Biochemist: The target is a bacterial YCII-related domain-containing protein.

Target sequence: MKITFTFLALVLLLSCQSKVETNTSTVAASPTKAQQIADLKANGFEIFDYYDNDIQDTIIMQKYFLAFLNTGPNRSQDEEEATKIQKGHRAHLGRMYELGYADISGPLEDSLGVTQGITIYNVPNLATADSLVRLDPAVQSGRLVVDIKPLWAGKGFALR

Starting minibinder: MIDKNKPFAKLEGADGSIAELTYKQVDNMAEKEFGVSPDDEDYDDLLNMAQVKVIDALNKGYQKDPEAFKGLDDDELYELLKELIEAQ

Modelled complex:
């Protein structure tokens, strides 16, 4: 399906109404690497690129933000409250995924018992990642505490 | 329970500048803009969704123009938030 964007001011609503429909040709809409790089820089992402001879293509490296979700200082909640917080925690992670802020999150099998899970944020900067992760009910309650580290990785490289 | 007057949510601009606001300010704007009330069924989830949208809009706006945020009181910041959400 082709997606048509209308630029009328009134179509603000349509904004992203992602709506639309046309009939016209599908142009291969993949942006060039140069376009992707320019767009990332314009949106404040920290990146660099290089040509990889083995794959015959340009690799874009991007700074991501790896949040370690560690056992927090306040675990005095009773079973009912802890269950409610856990439900809200999972809903928050789902919302981060649905909105495109974090493609990867999951429990960590840490033998030291320090880290319960991780989330990798795809956002421009540490401040954004920190602000989003602190909305998590598990962090707000003190059941988890966060440590965020910058992580450089190839953009677009999915887990296999 | 954390004190929502601390910690601060942070906004970072392309020039590296940092602005801070409290999570109480975020909650207040989220409730007002998205019509979320403590009386709502599923208030916690609705508030979380609204908070995320507020932080997203403010971060994107601050990224592009930190100067627009200087000197604003809460009412002025809320009016700026409305413009930023509408522009998305």
């Amino acid at each position: 399906m082709k997606i048509t964007f209308t630029f009328l001011a009134l179509v603000l609503l349509l904004s992203c109404q992602s709506k639309v429909e046309t009939n016209t040709s599908t142009v291969a809409a993949s942006p060039t690497k140069a376009q992707q790089i320019a767009d990332l820089k314009a949106n404040g992402f920290e990146i660099f690129d290089y040509y990889d001879n083995d794959i015959q293509d340009t690799i874009i490296m991007q700074k991501y933000f790896l949040a370690f979700l560690n056992t927090g200082p306040n675990r005095s909640q009773d079973e009912e409250e802890a269950t409610k917080i856990q439900k809200g925690h999972r809903a928050h992670l789902g919302r981060m995924y649905e909105l495109g802020y974090a493609d990867i999150s999951g429990p960590l099998e840490d033998s030291l018992g320090v880290t319960q899970g991780i989330t990798i944020y795809n956002v421009p900067n540490l401040a954004t990642a920190d602000s989003l992760v602190r909305l998590d009910p598990a962090v707000q309650s003190g059941r988890l505490v966060v440590d965020i580290k910058p992580l450089w990785a190839g953009k677009g490289f999915a887990l296999r | 329970m954390i004190d929502k007057n601390k910690p601060f949510a942070k906004l970072e601009g392309a020039d590296g500048s940092i602005a801070e606001l409290t999570y109480k300010q975020v909650d207040n704007m989220a409730e007002k803009e998205f019509g979320v009330s403590p009386d709502d069924e599923d208030y916690d989830d609705l508030l979380n969704m609204a908070q995320v949208k507020v932080i997203d809009a403010l971060n994107k706006g601050y990224q592009k123009d930190p100067e627009a945020f200087k000197g604003l009181d809460d009412d002025e910041l809320y009016e700026l938030l409305k413009e930023l959400i509408e522009a998305q």

Structural biologist: However plausible they seem, the structures and binding effects discussed here are all computed predictions, not measurements.

Biochemist: The first trial changes the binder's N48H. True or false: the variant is predicted to bind less tightly than the starting design.

Structural biologist: False; it is predicted to bind more tightly. In the binder's second helix, N48 hydrogen bonds to the target's H92 and R95 and to the backbone of L135. Histidine gives up that backbone bond but keeps the others, and its ring lies against all three residues. I infer that the site suits a side chain that is both polar and broad enough to fill space. This variant becomes the parent sequence, the best so far and the basis for the next change.

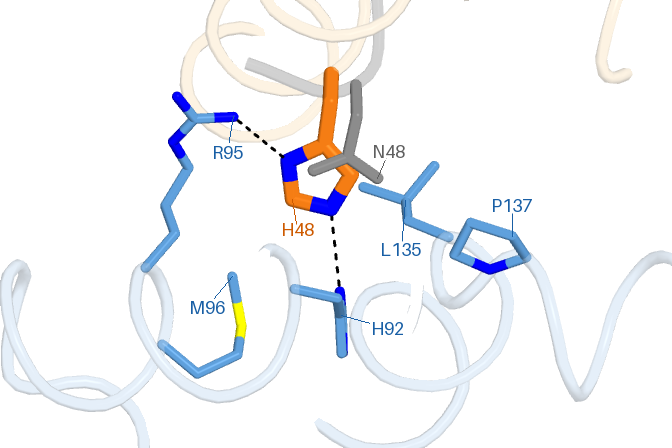
The binder's N48H near the target's H92, R95 and L135, with the old side chain gray, the new one orange and target residues blue. The close-ups each come from a single predicted structure, whose polar contacts are dashed; a bond that most other predictions lack is treated as absent in the text.

Biochemist: Would F8Y, in the binder's first strand, likely compromise its hold on the target?

Structural biologist: Unlikely; the hold is expected to tighten. Phenylalanine rests against the target's R134 and L135, whereas tyrosine only grazes D130. The binder's Y23 also shifts its contacts from the target's R134 backbone and Q140 to S131. A hydroxyl may suit a partly exposed position, but these contacts don't really explain the gain. F8Y is carried forward.

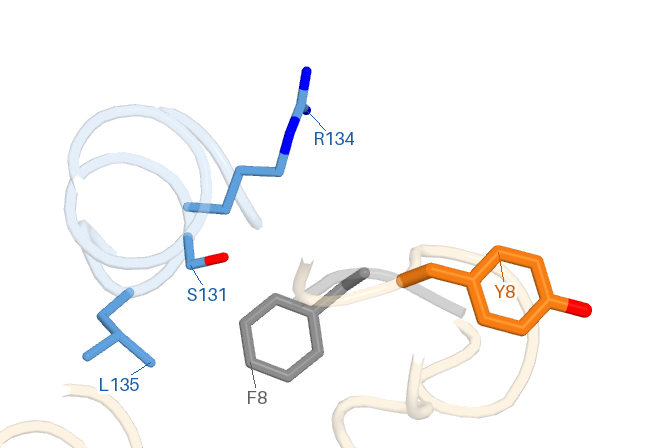
The binder's F8Y beside the target's S131, R134 and L135.

Biochemist: Does N59S raise, lower or preserve predicted binding?

Structural biologist: It raises it, in the prediction. N59, in the binder's second helix, touches the target's T128 and hydrogen bonds to it. Serine keeps the touch without the bond, while the backbone of the binder's E12 gains a hydrogen bond to the target's N125. Perhaps the smaller side chain lets the neighboring strand settle closer. S59 joins the parent sequence.

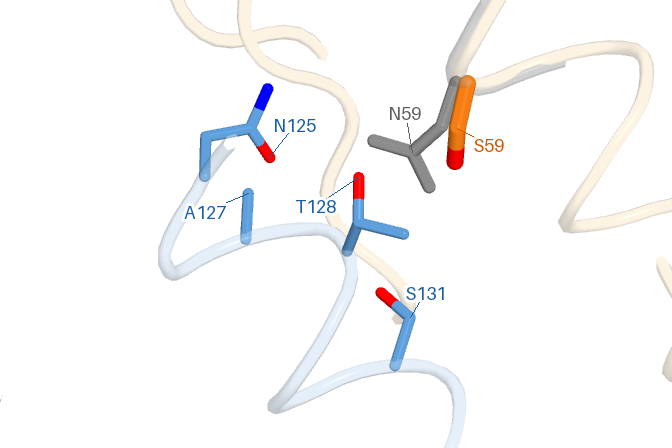
The binder's N59S with the target's N125, A127, T128 and S131.

Biochemist: True or false: E12H, in the binder's first strand, is predicted to weaken binding relative to the parent sequence.

Structural biologist: True, and by a large margin in the model. Histidine still meets the target's N125, but the backbone hydrogen bond that E12 makes to it disappears, and the binder's S59 loses touch with the target's T128. The bulky ring may be nudging this end of the interface apart. E12 stays.

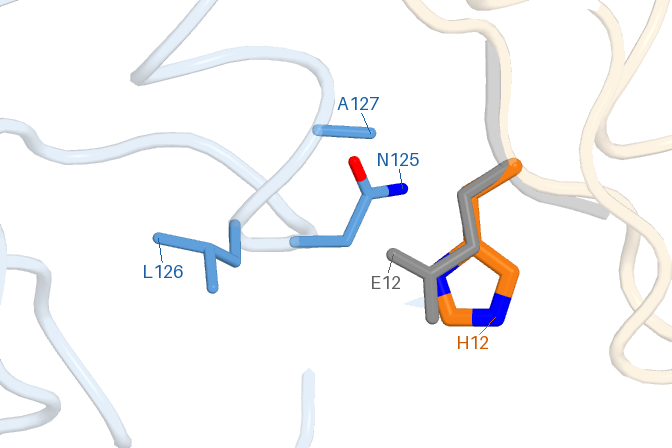
The binder's E12H next to the target's N125, L126 and A127.

Biochemist: Would A9Y/Q51R be likely to loosen the binder's hold?

Structural biologist: No, the modelled hold tightens. In the binder's first strand, A9 hardly reaches the target's S131, while tyrosine covers both S131 and L135. In the second helix, arginine leans on the target's L135 just as Q51 does. Elsewhere, the binder's Y8 now lies against the target's R134 and hydrogen bonds to its backbone, while the binder's Y23 leaves that residue. The binder's E12 also gains a bond to the target's A127 backbone.

Covering more of an oily leucine is a plausible benefit, but the changes arrive together, so neither can take the credit alone. Both are carried forward.

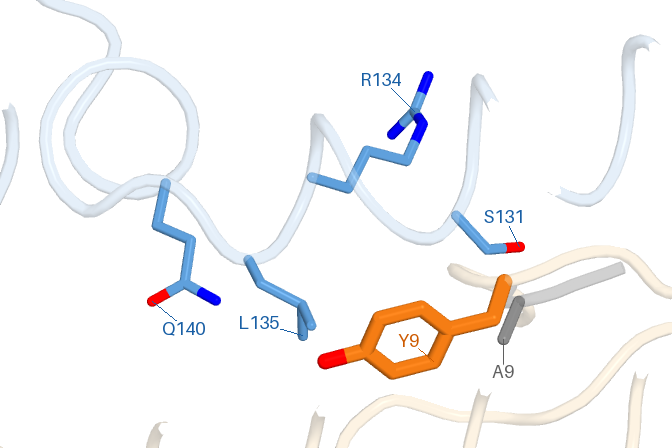
The binder's A9Y with the target's S131, R134, L135 and Q140.

Biochemist: Tell me whether E12I raises, lowers or preserves binding in the prediction.

Structural biologist: It lowers predicted binding. The binder's E12 hydrogen bonds through its own backbone to the target's N125, and also bonds to the backbone of A127. Isoleucine touches both residues but makes neither bond, and the binder's K10 loses its contact with the target's A127. Taken with the histidine result, this suggests that contact alone is not enough here, and that glutamate supports a hydrogen-bonding arrangement neither replacement reproduces. The parent sequence is unchanged.

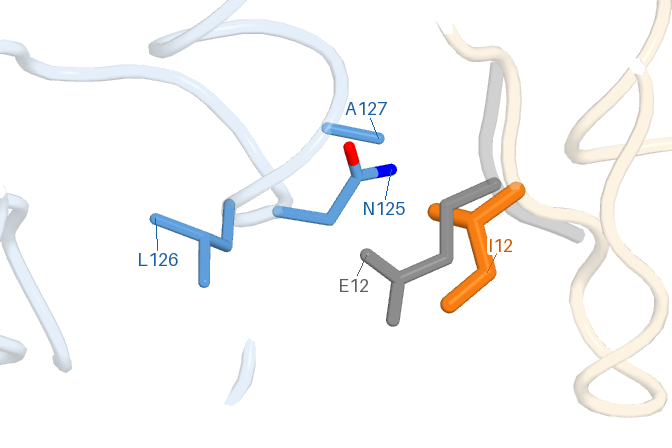
The binder's E12I near the target's N125, L126 and A127.

Biochemist: True or false: the Y8A variant should bind less tightly than the parent sequence.

Structural biologist: True, it is computed to bind less tightly. The binder's Y8 sets its ring against the target's R134 and hydrogen bonds to that residue's backbone. Alanine has neither ring nor hydroxyl, and only skims the target's D130 and R134. Tyrosine's reach seems to be useful in this parent sequence, so Y8 stays.

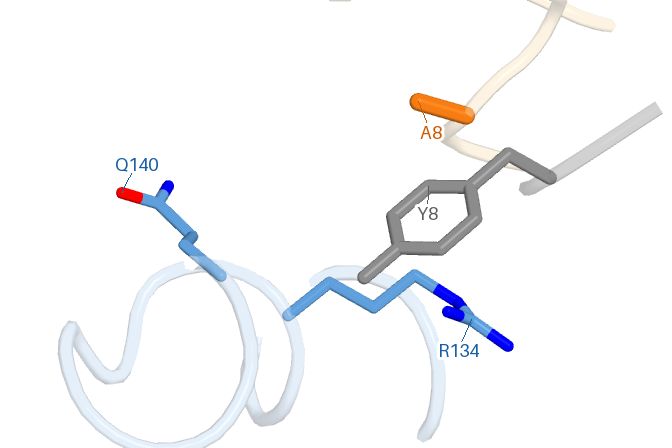
The binder's Y8A with the target's R134 and Q140.

Biochemist: Is Q63L, in the binder's second helix, likely to compromise the hold?

Structural biologist: Yes, the predicted hold weakens. Glutamine sits against the target's loop residue G44, and leucine keeps that contact while adding P124. However, the binder's Y8 and E12 lose their hydrogen bonds to the target backbone at R134 and A127, respectively. The added greasy contact may come with a shift in how the binder sits, costing more than it returns. Q63 is retained.

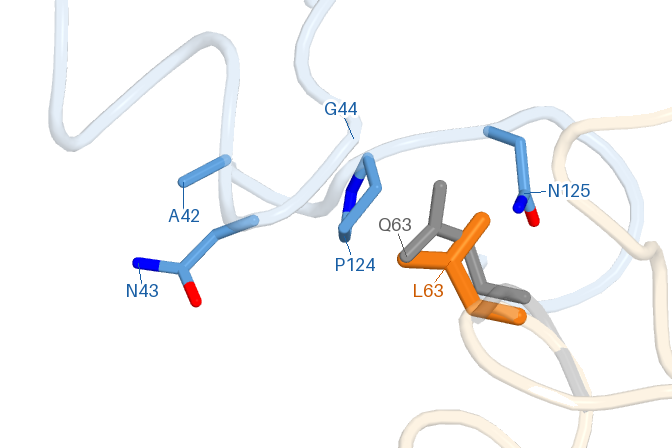
The binder's Q63L near the target's N43, G44 and P124.

Biochemist: What about Y9P/Y23F: is computed binding raised, lowered or preserved?

Structural biologist: Lowered, and the predicted drop is large. Proline at binder position 9 gives up tyrosine's coverage of the target's S131 and L135, leaving a faint touch on S131. In the binder's first helix, Y23 only brushes the target's Q140, whereas phenylalanine settles against R134. Meanwhile, the binder's Y8 loses its bond to the backbone of that arginine. Proline lacks a backbone NH and often disrupts strands, which makes it a suspect, but this trial can't separate it from the loss of the Y23 hydroxyl. Neither change is kept.

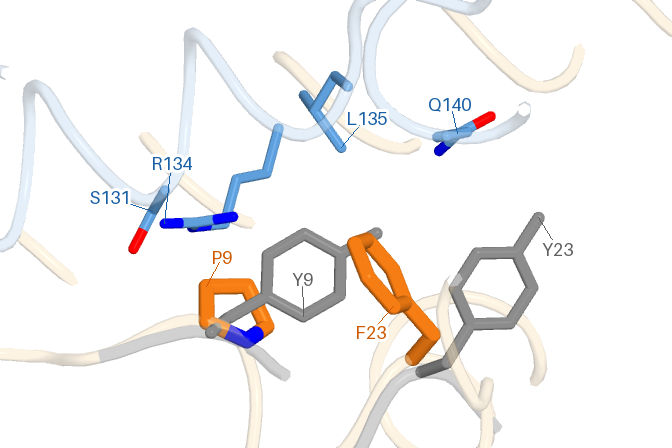
The binder's Y9P/Y23F with the target's S131, R134, L135 and Q140.

Biochemist: True or false: H48M binds less tightly than the parent sequence in the model.

Structural biologist: True; it is predicted to bind much less tightly. Methionine still touches the target's R95 and L135, but loses contact with H92 and cannot replace histidine's hydrogen bonds to H92 and R95. The loss extends along the binder's helix, where D44 drops its salt bridge to the target's K84, and D45 drops both its salt bridge and its backbone bond to R95.

Asparagine and histidine both hydrogen bond here, and histidine adds packing, while methionine offers packing alone. I infer that position 48 needs polarity to hold this charged patch together. H48 stays.

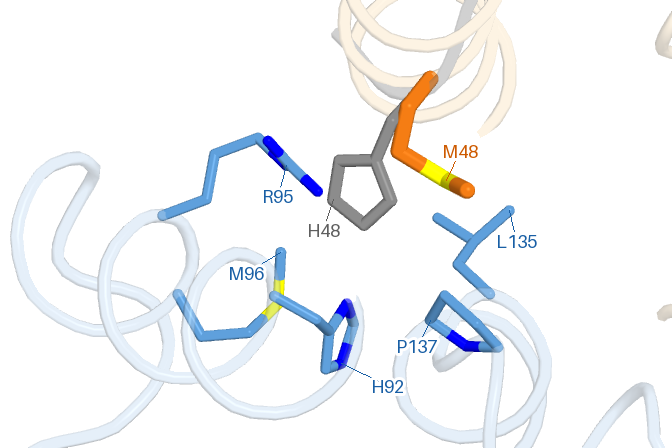
The binder's H48M among the target's H92, R95, M96 and L135.

Biochemist: Would M49N, the next residue along the binder's helix, probably weaken the hold?

Structural biologist: Yes, the hold is expected to weaken sharply. M49 lies against the target's R95 and L99. Asparagine stays beside R95 and even hydrogen bonds to it, but no longer reaches L99. The binder also loses hydrogen bonds from Y8, E12 and D45 to the target's R134, A127 and R95, respectively. The requirement seems to be the reverse of that next door: a long nonpolar side chain covering the leucine is worth more than a new polar bond. M49 remains.

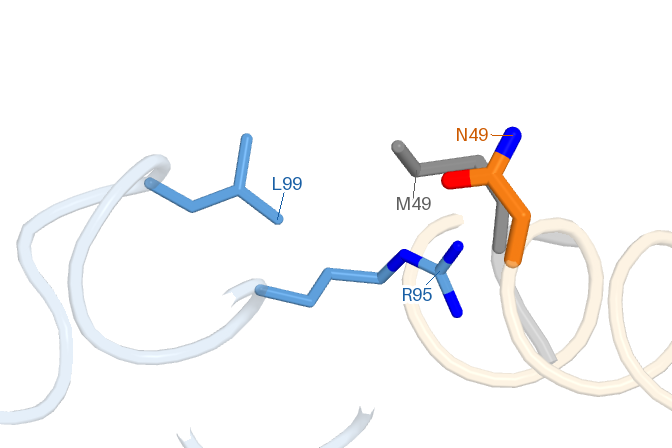
The binder's M49N beside the target's R95 and L99.

Biochemist: Does I2M/L11M raise, lower or preserve predicted binding?

Structural biologist: It lowers it greatly in the prediction, which no longer places the binder on the target with any confidence. In the parent sequence, I2 sits in a loop and touches the target's Q140, while L11, in the first strand, has only slight contact with the target's A127. Swapping branched side chains for flexible methionines might disturb the binder's own packing, but there are no reliable new contacts to inspect, and I can't single out either change. Both are dropped.

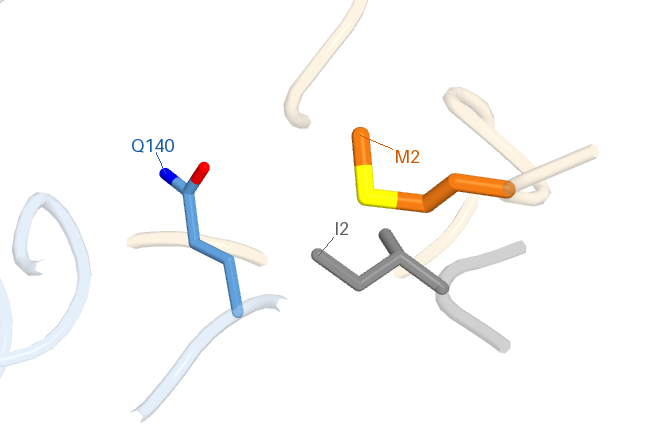
The binder's I2M near the target's Q140, with the variant laid onto the earlier design's pose.

Biochemist: True or false: Y8D is expected to bind less tightly than the parent sequence.

Structural biologist: True, far less tightly in the prediction. An acid near the target's R134 might sound attractive, but no salt bridge appears. Aspartate bonds to R134 through its own backbone and loses the packing that tyrosine provides. The binder's E12 also loses its bond to the target's A127 backbone, and the binder's D45 its backbone bond to the target's R95. As with alanine, a short side chain seems unable to stand in for the ring, and the charge may add a penalty. Y8 is kept.

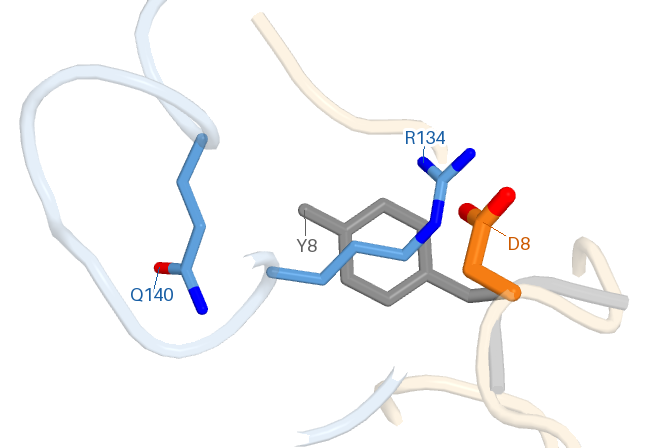
The binder's Y8D near the target's R134 and Q140.

Biochemist: Would Y23H be likely to compromise the binder's hold?

Structural biologist: Yes, the predicted hold is much worse, and the model finds no trustworthy arrangement for the complex. The binder's Y23 makes only glancing contact with the target's Q140, so its interface contacts don't explain a loss this large. It may support the binder's fold or position neighboring side chains, but that is conjecture. Y23 stays.

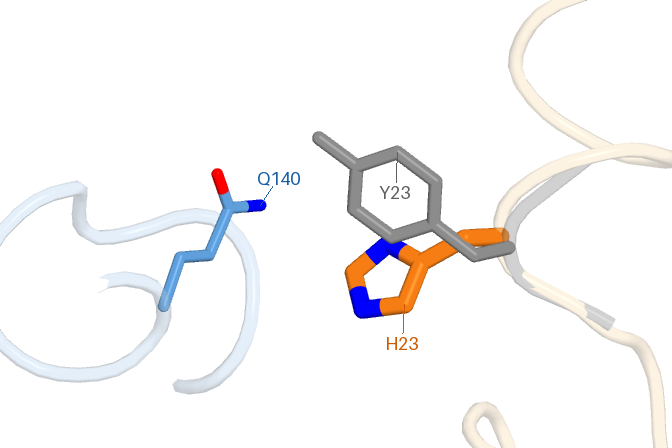
The binder's Y23H near the target's Q140, with the variant superimposed on the earlier design's pose.

Biochemist: And does Y8R raise, lower or preserve binding in the model?

Structural biologist: It lowers modelled binding. Arginine only brushes the target's D130 and R134, losing tyrosine's packing and hydrogen bond at R134. The binder's E12 again loses its bond to the target's A127 backbone. Length alone evidently isn't enough, and a positive charge may sit poorly beside another arginine. Across the variants, the best fit seems to be an uncharged aromatic ring with a polar tip. Y8 stays.

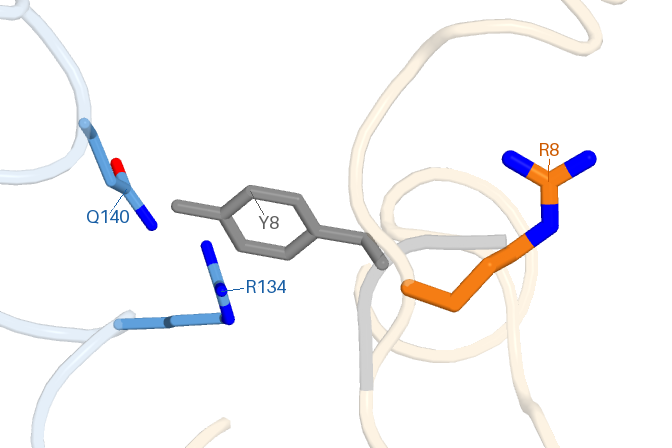
The binder's Y8R beside the target's R134 and Q140.

Biochemist: Which design comes out best overall?

Structural biologist: The one carrying F8Y/A9Y/N48H/Q51R/N59S. It is predicted to bind far better than the starting design, with a confidently modelled interface.

Final sequence: MIDKNKPYYKLEGADGSIAELTYKQVDNMAEKEFGVSPDDEDYDDLLHMARVKVIDALSKGYQKDPEAFKGLDDDELYELLKELIEAQ

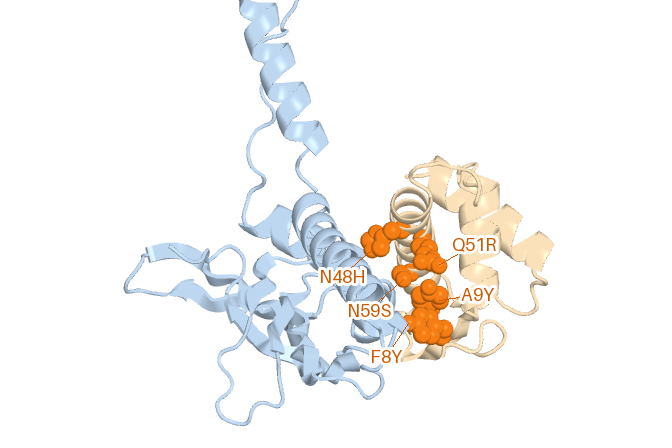
The whole final complex, with the target pale blue, the binder pale orange and side chains that differ from the start as orange spheres.

Biochemist: So what does this target want from a binder?

Structural biologist: The predictions favor a helix that matches polar and oily patches in turn. The binder's acidic D44 and D45 pair with the target's K84 and R95, and H48 supplies both hydrogen bonds and packing at the target's H92 and R95. Beside it, the binder's nonpolar M49, V52 and I55 cover the target's L99, M96, L135 and L132. Further along, the binder's D56 bonds to the target's Y101, a small serine at 59 suits the target's T128, and glutamine is preferred to leucine at 63. Of these, positions 44, 45, 52, 55 and 56 are never varied, so their roles rest on modelled contacts alone.

On the binder's strand, the predictions favor tyrosine at 8 against the target's R134, and glutamate at 12 for hydrogen bonds at the target's N125 and A127. The binder's Y9 and R51 both meet the target's L135, and are supported only as a pair.

They argue against short or charged residues at binder position 8, histidine or isoleucine at 12, losing polarity at 48 and losing nonpolar reach at 49. They also disfavor Y9P/Y23F, I2M/L11M and Y23H, a warning that even a residue with little target contact may not be free to change.